The target is a peptidoglycan binding-like domain-containing protein from a Gammaproteobacteria bacterium.

Target sequence: MLNGLLVSLMPDRLRAESPRVQITDGERQTALRRETIRRVQSRLQQRGLYGGAIDGRYTEATRSALIAFQSDLDFETTGFPDQTTLWRLLRN

Starting antibody Fv, numbered sequentially along each chain: VH: QVQLQQSGPGLVKPSGTLSLTCAVSGAPISKNVLWSWVRQSPGRGLEWIGGIDHKGETDYSPSLKSRVTMSVDQPKNQFSLHLTSVTAADTAVYYCARAYRTSYYWGQGTLVTVSS VL: DIQLTQSPSSLSVSVGDRVTITCRASQADGFELAWYQQKPGKAPKLLLYADTSPQSGVPSRFSGSGSGTDFTLTISSLQPEDFATYYCQHIEFPSFFGGGTKVEIK

In silico complex, binder last:
């Protein structure tokens, strides 16, 4: 209760102080901008694969949607946002 | 270790077709990899030409799209670039590259000159 | 379409100097940026991925920063092997490169 109130009173810059999201898949890691993750979530939602918030958070829901997308492409289903997965998802 | 070896002619006549091949060794042409071509004009910067995946799906630079095709030959473990209707403006060093995980691995480069 | 504008186009500097190279994107869309070093006759070499991610074998004098549309590559104390041309790259597809910054000996 009190901790939830304290979070809601924090300045916006403190809530946005993590502009990059660390993503690890065993031996692989990357740090993507939150805006990139929002674009990923938006494109996955447009494809009917993601129903969560467009919030820039790499949650299990986002990971599962990436796995489904990779499966549709006959890619290795890692859920990891590698360059080729991003290319296929974010291209116009 | 993965290696990219380029081959193809270094001299092409105007209005002809530039054709280059990139042979991949040390790994198969495989899933989750974008196989790319990039060029660099003398005295100018780098220009991405296009990319192709293991299934042959492509994406090309908008400025070159009408003149470029790429192909992949999985049995030969190679991918190729064809650029038609070349002019002197297409004279450049051409690189093949492998986009893997978060980095590019580059071929040795091939200077292609468009001249009569 | 995203345009990447690098500045300056060239620098004349001495060993030990602090070098700052700027890459400005025409739009802020959350894309990822990479920095490359290229020496004459050689293919480009990746220095920094996603403007801040660690790279194996890259000396600590190289650092990247940036947000929105403005990004920088900094060399804190230039070494003789750092005279080269540097490029930024929008690493989504279609991919776009900056025009390059040539770092030359004064």
């Amino acid at each position: 209760m009190l901790n939830g109130l304290l979070v809601s009173l924090m300045p916006d810059r403190l809530r946005a102080e993590s502009p990059r999201v660390q993503i690890t898949d065993g031996e692989r890691q990357t740090a993507l901008r939150r805006e990139t993750i929002r674009r990923v979530q938006s494109r996955l939602q447009q494809r009917g694969l993601y129903g969560g918030a467009i919030d820039g958070r790499y949650t299990e829901a986002t990971r599962s949607a990436l796995i489904a997308f990779q499966s549709d492409l006959d890619f290795e289903t890692t859920g990891f946002p590698d360059q080729t997965t991003l290319w296929r998802l974010l291209r116009n | 270790q993965v290696q990219l070896q380029q081959s193809g002619p270094g001299l092409v006549k105007p209005s002809g077709t530039l054709s280059l091949t990139c042979a991949v060794s040390g790994a198969p042409i495989s899933k989750n990899v974008l196989w790319s071509w990039v060029r660099q004009s003398p005295g100018r910067g780098l220009e991405w030409i296009g990319g192709i995946d293991h299934k042959g799906e492509t994406d090309y630079s908008p400025s070159l799209k009408s003149r470029v095709t790429m192909s992949v030959d999985q049995p030969k473990n190679q991918f190729s670039l064809h650029l038609t209707s070349v002019t002197a403006a297409d004279t450049a060093v051409y690189y093949c590259a492998r986009a893997y995980r978060t980095s590019y691995y580059w071929g040795q480069g091939t200077l292609v000159t468009v001249s009569s | 379409d995203i345009q990447l504008t690098q500045s300056p186009s060239s620098l004349s500097v001495s060993v030990g100097d602090r070098v700052t190279i700027t890459c400005r994107a025409s739009q802020a869309d959350g894309f990822e940026l990479a920095w490359y070093q290229q020496k004459p006759g050689k293919a480009p070499k990746l220095l920094l991925y996603a403007d801040t991610s660690p790279q194996s074998g890259v000396p600590s004098r190289f650092s990247g920063s940036g947000s929105g549309t403005d990004f920088t590559l900094t060399i804190s104390s230039l070494q003789p092997e750092d005279f080269a041309t540097y490029y930024c790259q929008h690493i989504e597809f279609p991919s776009f490169f900056g025009g390059g910054t040539k770092v030359e000996i004064k």

All structures and effects on binding here are a prediction model's best guesses, not measurements.

Problem. Does the design with valine in place of light Glu32 and glutamine in place of light Asp51 show enhanced affinity over the starting antibody?

Solution. No, predicted affinity is diminished. Both acids form salt bridges with target Arg20, and light Asp51 also pairs with target Arg33. Losing this charge pairing may be the cost, but the mutant cannot be placed reliably on the target. The starting antibody remains the reference, the best design so far, on which each new one is built.

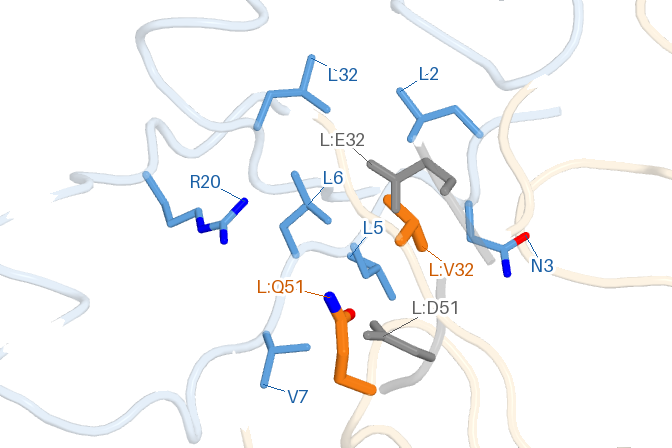
Light Val32 and Gln51 with target Arg20 and Leu32, showing old side chains in gray, new in orange and the target in blue. Throughout, dashed lines are the polar contacts of just the one model drawn; a bond that most other predictions lack is treated as absent in the text.

Problem. Do glycine in place of heavy Asp53, asparagine in place of heavy Thr58 and methionine in place of light Asp29 weaken or strengthen the grip?

Solution. Neither, the modelled grip is essentially unchanged, and the reference stays. Heavy Gly53 gives up packing against target Trp87 and a salt bridge to target Arg88, while the other new residues only graze the surface. The contacts do not explain why this costs so little.

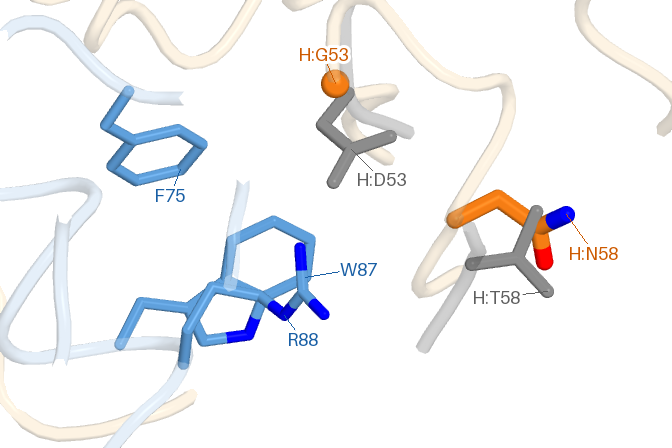
Heavy Gly53 and Asn58 with target Phe75, Trp87 and Arg88.

Problem. Do threonine in place of heavy Asn32 and lysine in place of light Gly30 favour binding or disfavour it?

Solution. Neither, the prediction suggests, so both are dropped. Heavy Thr32 still rests against target Glu76 and Asp82, without asparagine's hydrogen bonds. Light Lys30 loses a backbone hydrogen bond to target Thr36. These bonds appear dispensable here.

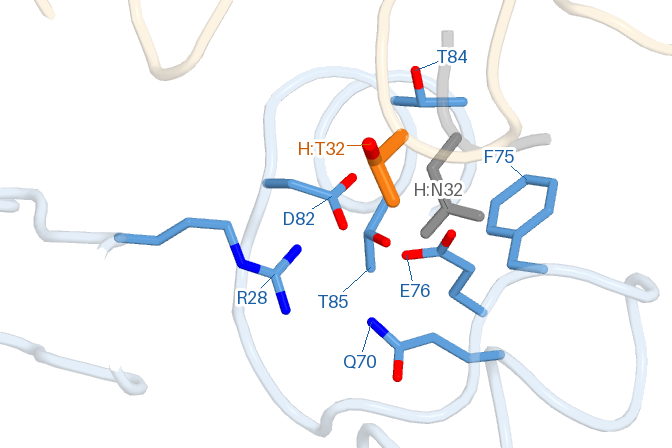
Heavy Thr32 with target Glu76, Asp82 and Thr84.

Problem. Is binding better with glutamine in place of heavy Val33 and leucine in place of heavy Arg101, or not?

Solution. Far better, as computed, and this becomes the reference. Heavy Arg101, in CDR-H3, sits close to target Arg28. Leucine instead lies against target Gln83, plausibly relieving repulsion between two positive charges. Heavy Gln33 loses a backbone bond to target Thr84, while heavy Lys55 takes over the salt bridge to target Asp74 from heavy Lys31. Neither mutation can be credited alone.

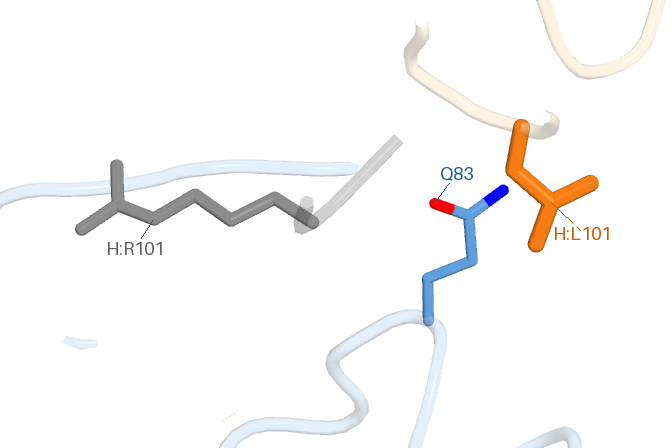
Heavy Leu101 with target Gln83, the old binder overlaid on the new pose.

Problem. Good or bad for binding: valine in place of heavy Ile29, glycine in place of light Glu32 and leucine in place of light Phe93?

Solution. Good, by prediction, and all three enter the reference. Light Gly32 surrenders a salt bridge to target Arg20, light Leu93 keeps the contact with target Trp87, and heavy position 29 makes no lasting contact either way. Light Phe31 now reaches target Leu32, and heavy Leu101 meets target Phe80, so smaller side chains may let the loops settle better.

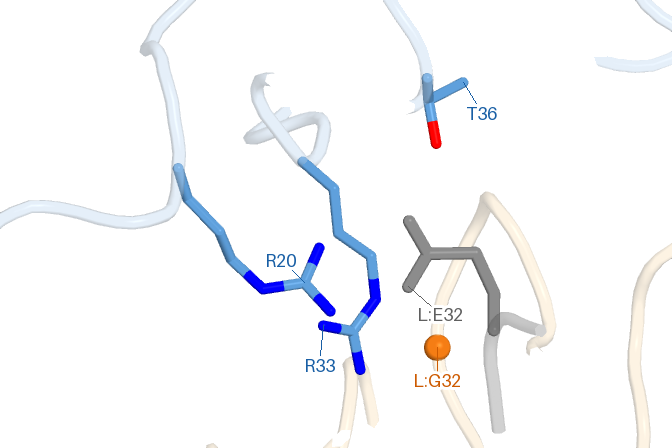
Light Gly32 with target Arg20, Arg33 and Thr36.

Problem. Does the design with lysine in place of heavy Glu57 and isoleucine in place of heavy Leu101 show enhanced affinity over the reference?

Solution. No, predicted affinity is diminished, and the reference stands. Reversing the charge at heavy position 57, in CDR-H2, removes a salt bridge to target Arg91 and puts lysine beside target Arg88, probably a poor match. Heavy Ile101 also trades target Phe80 for Thr30.

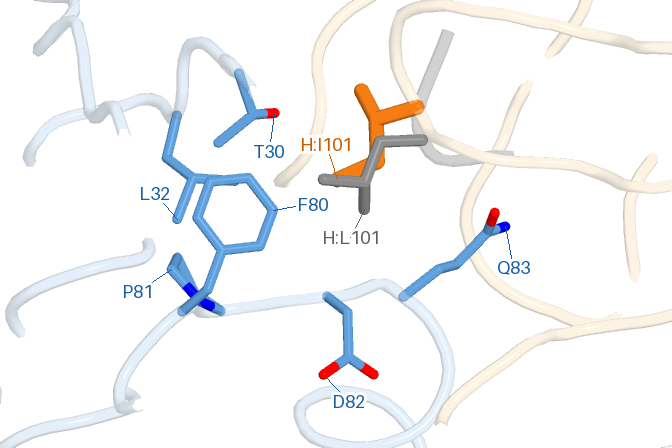
Heavy Ile101 with target Thr30, Phe80 and Gln83.

Problem. Do tyrosine in place of heavy Glu57 and glutamate in place of light Asp29 weaken or strengthen the grip?

Solution. They weaken the modelled grip and are discarded. Light Glu29 keeps its backbone bond to target Arg33. Heavy Tyr57 still lies against target Trp87 and Arg88 but cannot form the salt bridge with Arg91, the likelier source of the loss.

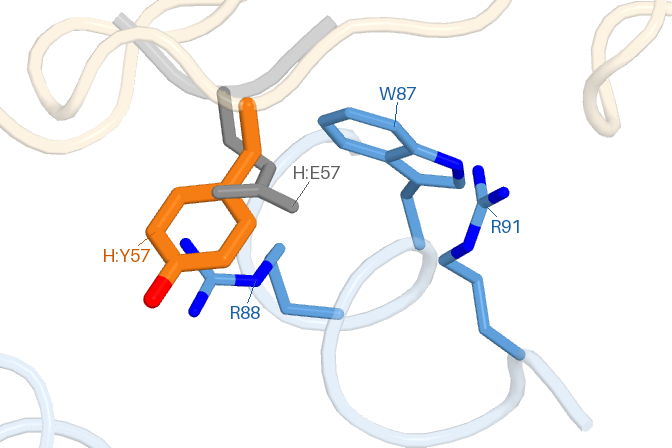
Heavy Tyr57 with target Trp87, Arg88 and Arg91.

Problem. Do methionine in place of heavy Thr58 and arginine in place of light Leu93 favour binding or disfavour it?

Solution. They strongly disfavour predicted binding and are not kept. Heavy position 58 only skims the target before and after. Light Arg93, in CDR-L3, abandons target Trp87 and approaches target Arg91, and the antibody shifts. Exchanging hydrophobic packing for charge repulsion is a plausible cause.

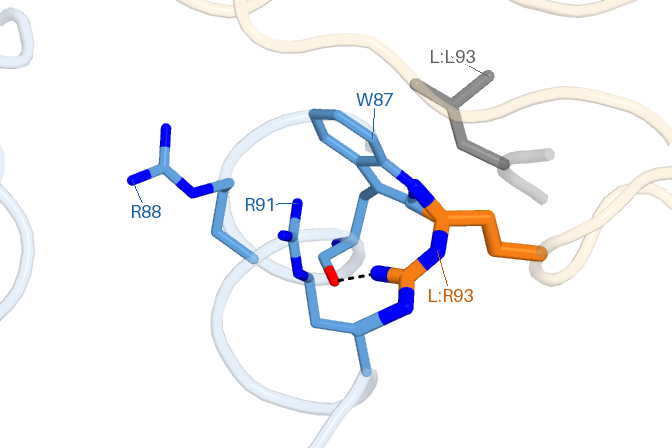
Light Arg93 with target Trp87, Arg88 and Arg91.

Problem. Is binding better with tyrosine in place of heavy Asp53, phenylalanine in place of heavy Lys55 and glycine in place of light Ala50, or not?

Solution. It is predicted to be worse, so the reference holds. Both rings find packing, but the salt bridges to target Arg88 and Asp74 disappear. Light Gly50 loses a backbone bond to target Arg20, and the pose moves. Aromatic bulk seems a poor substitute for these polar contacts.

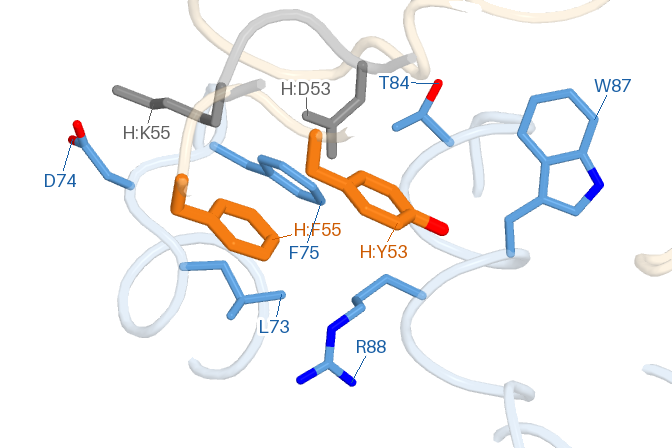
Heavy Tyr53 and Phe55 with target Asp74, Phe75, Thr84 and Arg88.

Problem. Good or bad for binding: serine in place of heavy Asp53 and leucine in place of light Ile91?

Solution. Bad, in the model, and neither is retained. Light position 91 only brushes target Gln83 either way. Heavy Ser53 loses the bonds to target Thr84 and Arg88, and heavy Glu57 switches from target Arg91 to Arg88. One acid may be too few for two arginines, although the earlier glycine design tolerates this loss in another background.

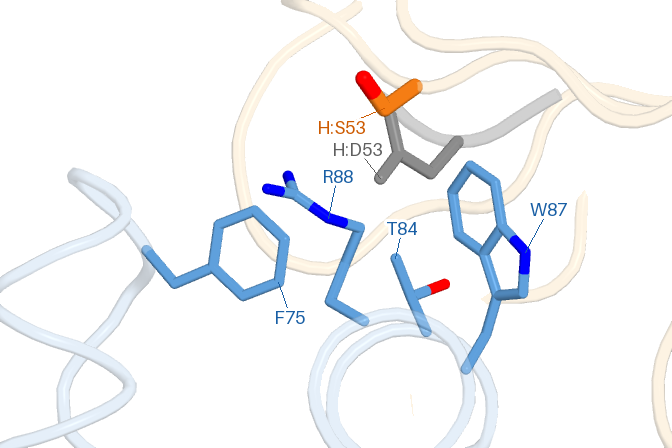
Heavy Ser53 with target Thr84, Trp87 and Arg88.

Problem. Does the design with glutamine in place of light Gly30 and tyrosine in place of light Leu93 show enhanced affinity over the reference?

Solution. No, computed affinity is greatly diminished, and both are dropped. Light Gln30 gains a hydrogen bond to target Arg39, and light Tyr93 gains one to target Gln83 while staying against Trp87. These local contacts do not explain the decline, though heavy Lys55 loses contacts with target Asp74 elsewhere.

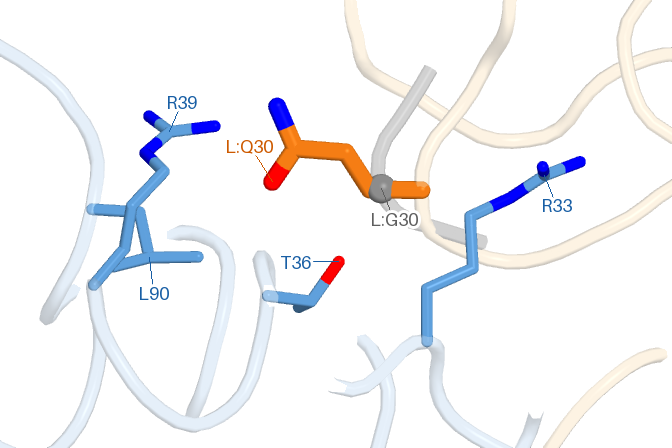
Light Gln30 with target Arg33, Thr36 and Arg39.

Problem. Do threonine in place of heavy Asp53 and methionine in place of heavy Leu101 weaken or strengthen the grip?

Solution. They sharply weaken the predicted grip, leaving the reference unchanged. Heavy Thr53 still touches target Trp87 but loses the bonds to Thr84 and Arg88. Heavy Met101 spreads across target Arg28, Gln29 and Phe80, without the backbone bond to Gln83. The added packing apparently fails to compensate, and either mutation could be responsible.

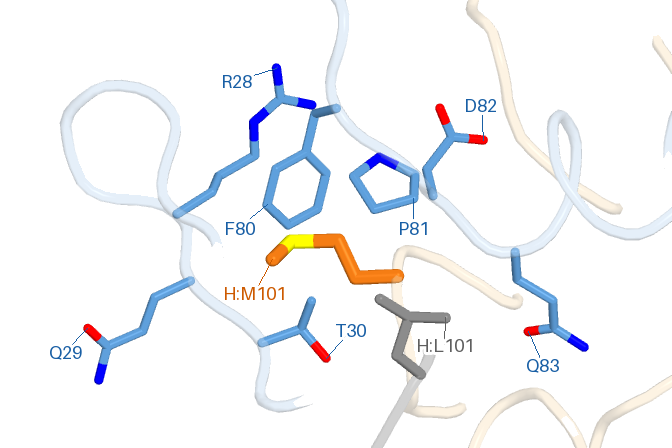
Heavy Met101 with target Arg28, Gln29, Phe80 and Gln83.

Problem. Do lysine in place of heavy Leu101, alanine in place of light Phe31 and aspartate in place of light Thr52 favour binding or disfavour it?

Solution. They greatly disfavour modelled binding, and none is kept. Heavy Lys101 returns a positive charge to target Arg28, probably recreating the original mismatch. Light Ala31 loses the ring's packing against target Leu32, Gln83 and Leu86, which may add to the cost. Light position 52 has no stable contact before or after.

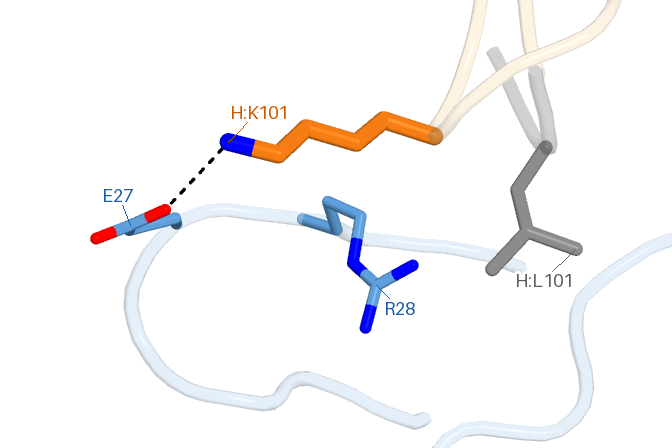
Heavy Lys101 with target Glu27 and Arg28, the old binder overlaid on the new pose.

Problem. Is binding better with arginine in place of heavy Lys55 and aspartate in place of heavy Glu57, or not?

Solution. Not better; predicted binding is about the same, and the reference stays. Heavy Asp57 pairs with both target Arg88 and Arg91. Heavy Arg55 leaves target Asp74 and nears the like-charged Arg88, but heavy Lys31 picks up the vacated salt bridge. Gains and losses seem to cancel.

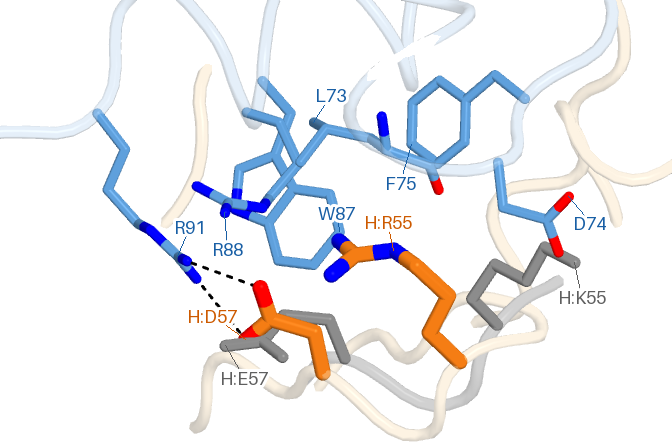
Heavy Arg55 and Asp57 with target Asp74, Arg88 and Arg91.

Problem. Good or bad for binding: valine in place of heavy His54 and threonine in place of light Phe31?

Solution. Good, as computed, and both join the reference. Heavy Val54 lets go of target Phe75, while heavy Lys31 engages target Asp74 and Phe75. Light Thr31, in CDR-L1, keeps target Leu86 and exchanges Leu32 and Gln83 for Thr36. Removing two rings may ease the fit, but their contributions cannot be separated.

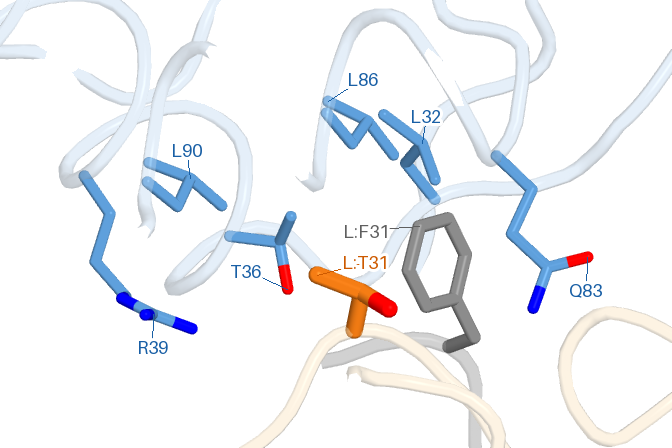
Light Thr31 with target Leu32, Thr36, Gln83 and Leu86.

Problem. Does the design with tryptophan in place of light Ala50 and glutamate in place of light Thr52 show enhanced affinity over the reference?

Solution. No, expected affinity is comparable, so neither is adopted. In CDR-L2, light Trp50 reaches target Thr30, Leu32, Gln83 and Leu86, and light Glu52 forms a salt bridge with target Arg20. However, light Thr31 loses target Leu86, and light Tyr49 loses target Gln29 and Thr30. The large ring seems partly to displace its neighbours' contacts.

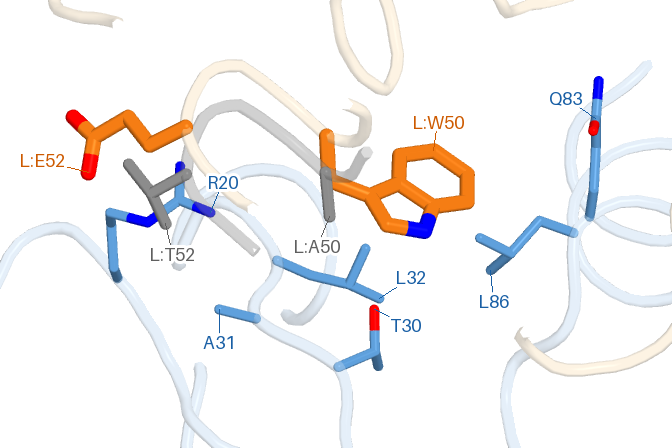
Light Trp50 and Glu52 with target Arg20, Thr30, Leu32 and Leu86.

Problem. Do phenylalanine in place of heavy Tyr104, glutamate in place of light Gly32 and valine in place of light Leu93 weaken or strengthen the grip?

Solution. They greatly weaken the predicted grip and are discarded. Light Glu32 bonds to target Arg33 and Thr36, light Val93 still meets target Trp87, and heavy position 104 remains peripheral. Yet the antibody shifts, and heavy Lys55 loses its salt bridge to target Asp74. The light chain's gains may come at the heavy chain's expense.

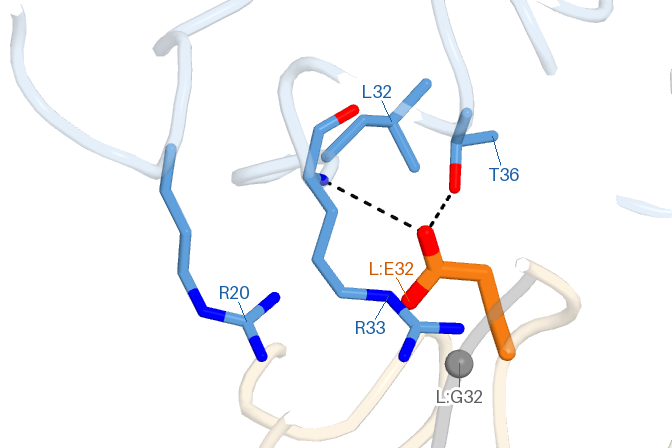
Light Glu32 with target Arg20, Arg33 and Thr36.

The best design overall, predicted to bind far better than the start, carries heavy Val29, Gln33, Val54 and Leu101 with light Thr31, Gly32 and Leu93.

Final sequence: VH: QVQLQQSGPGLVKPSGTLSLTCAVSGAPVSKNQLWSWVRQSPGRGLEWIGGIDVKGETDYSPSLKSRVTMSVDQPKNQFSLHLTSVTAADTAVYYCARAYLTSYYWGQGTLVTVSS VL: DIQLTQSPSSLSVSVGDRVTITCRASQADGTGLAWYQQKPGKAPKLLLYADTSPQSGVPSRFSGSGSGTDFTLTISSLQPEDFATYYCQHIELPSFFGGGTKVEIK

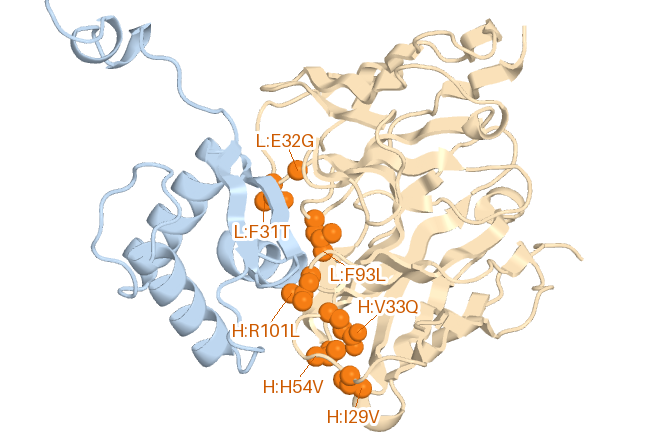
The final complex, with the target pale blue, the binder pale orange and the mutated side chains as orange spheres.

Against this target, the predictions favour acids facing several of its arginines: heavy Asp53 at target Arg88, glutamate or aspartate at heavy position 57 for target Arg91, and light Asp51 at target Arg20 and Arg33. Light Glu92 also pairs with target Arg39, though its importance is untested. Positive charge belongs opposite target Asp74, where heavy Lys31 and Lys55 sit.

Elsewhere they favour modest, uncharged side chains: leucine at heavy position 101 near target Arg28, leucine at light position 93 joining heavy Leu34 against target Trp87, and small residues at light positions 30 to 32. These preferences are inferred from mutations made in groups. The predictions argue against positive charge at heavy positions 57 and 101 or light position 93, and against larger side chains that win a local contact while loosening the rest of the interface.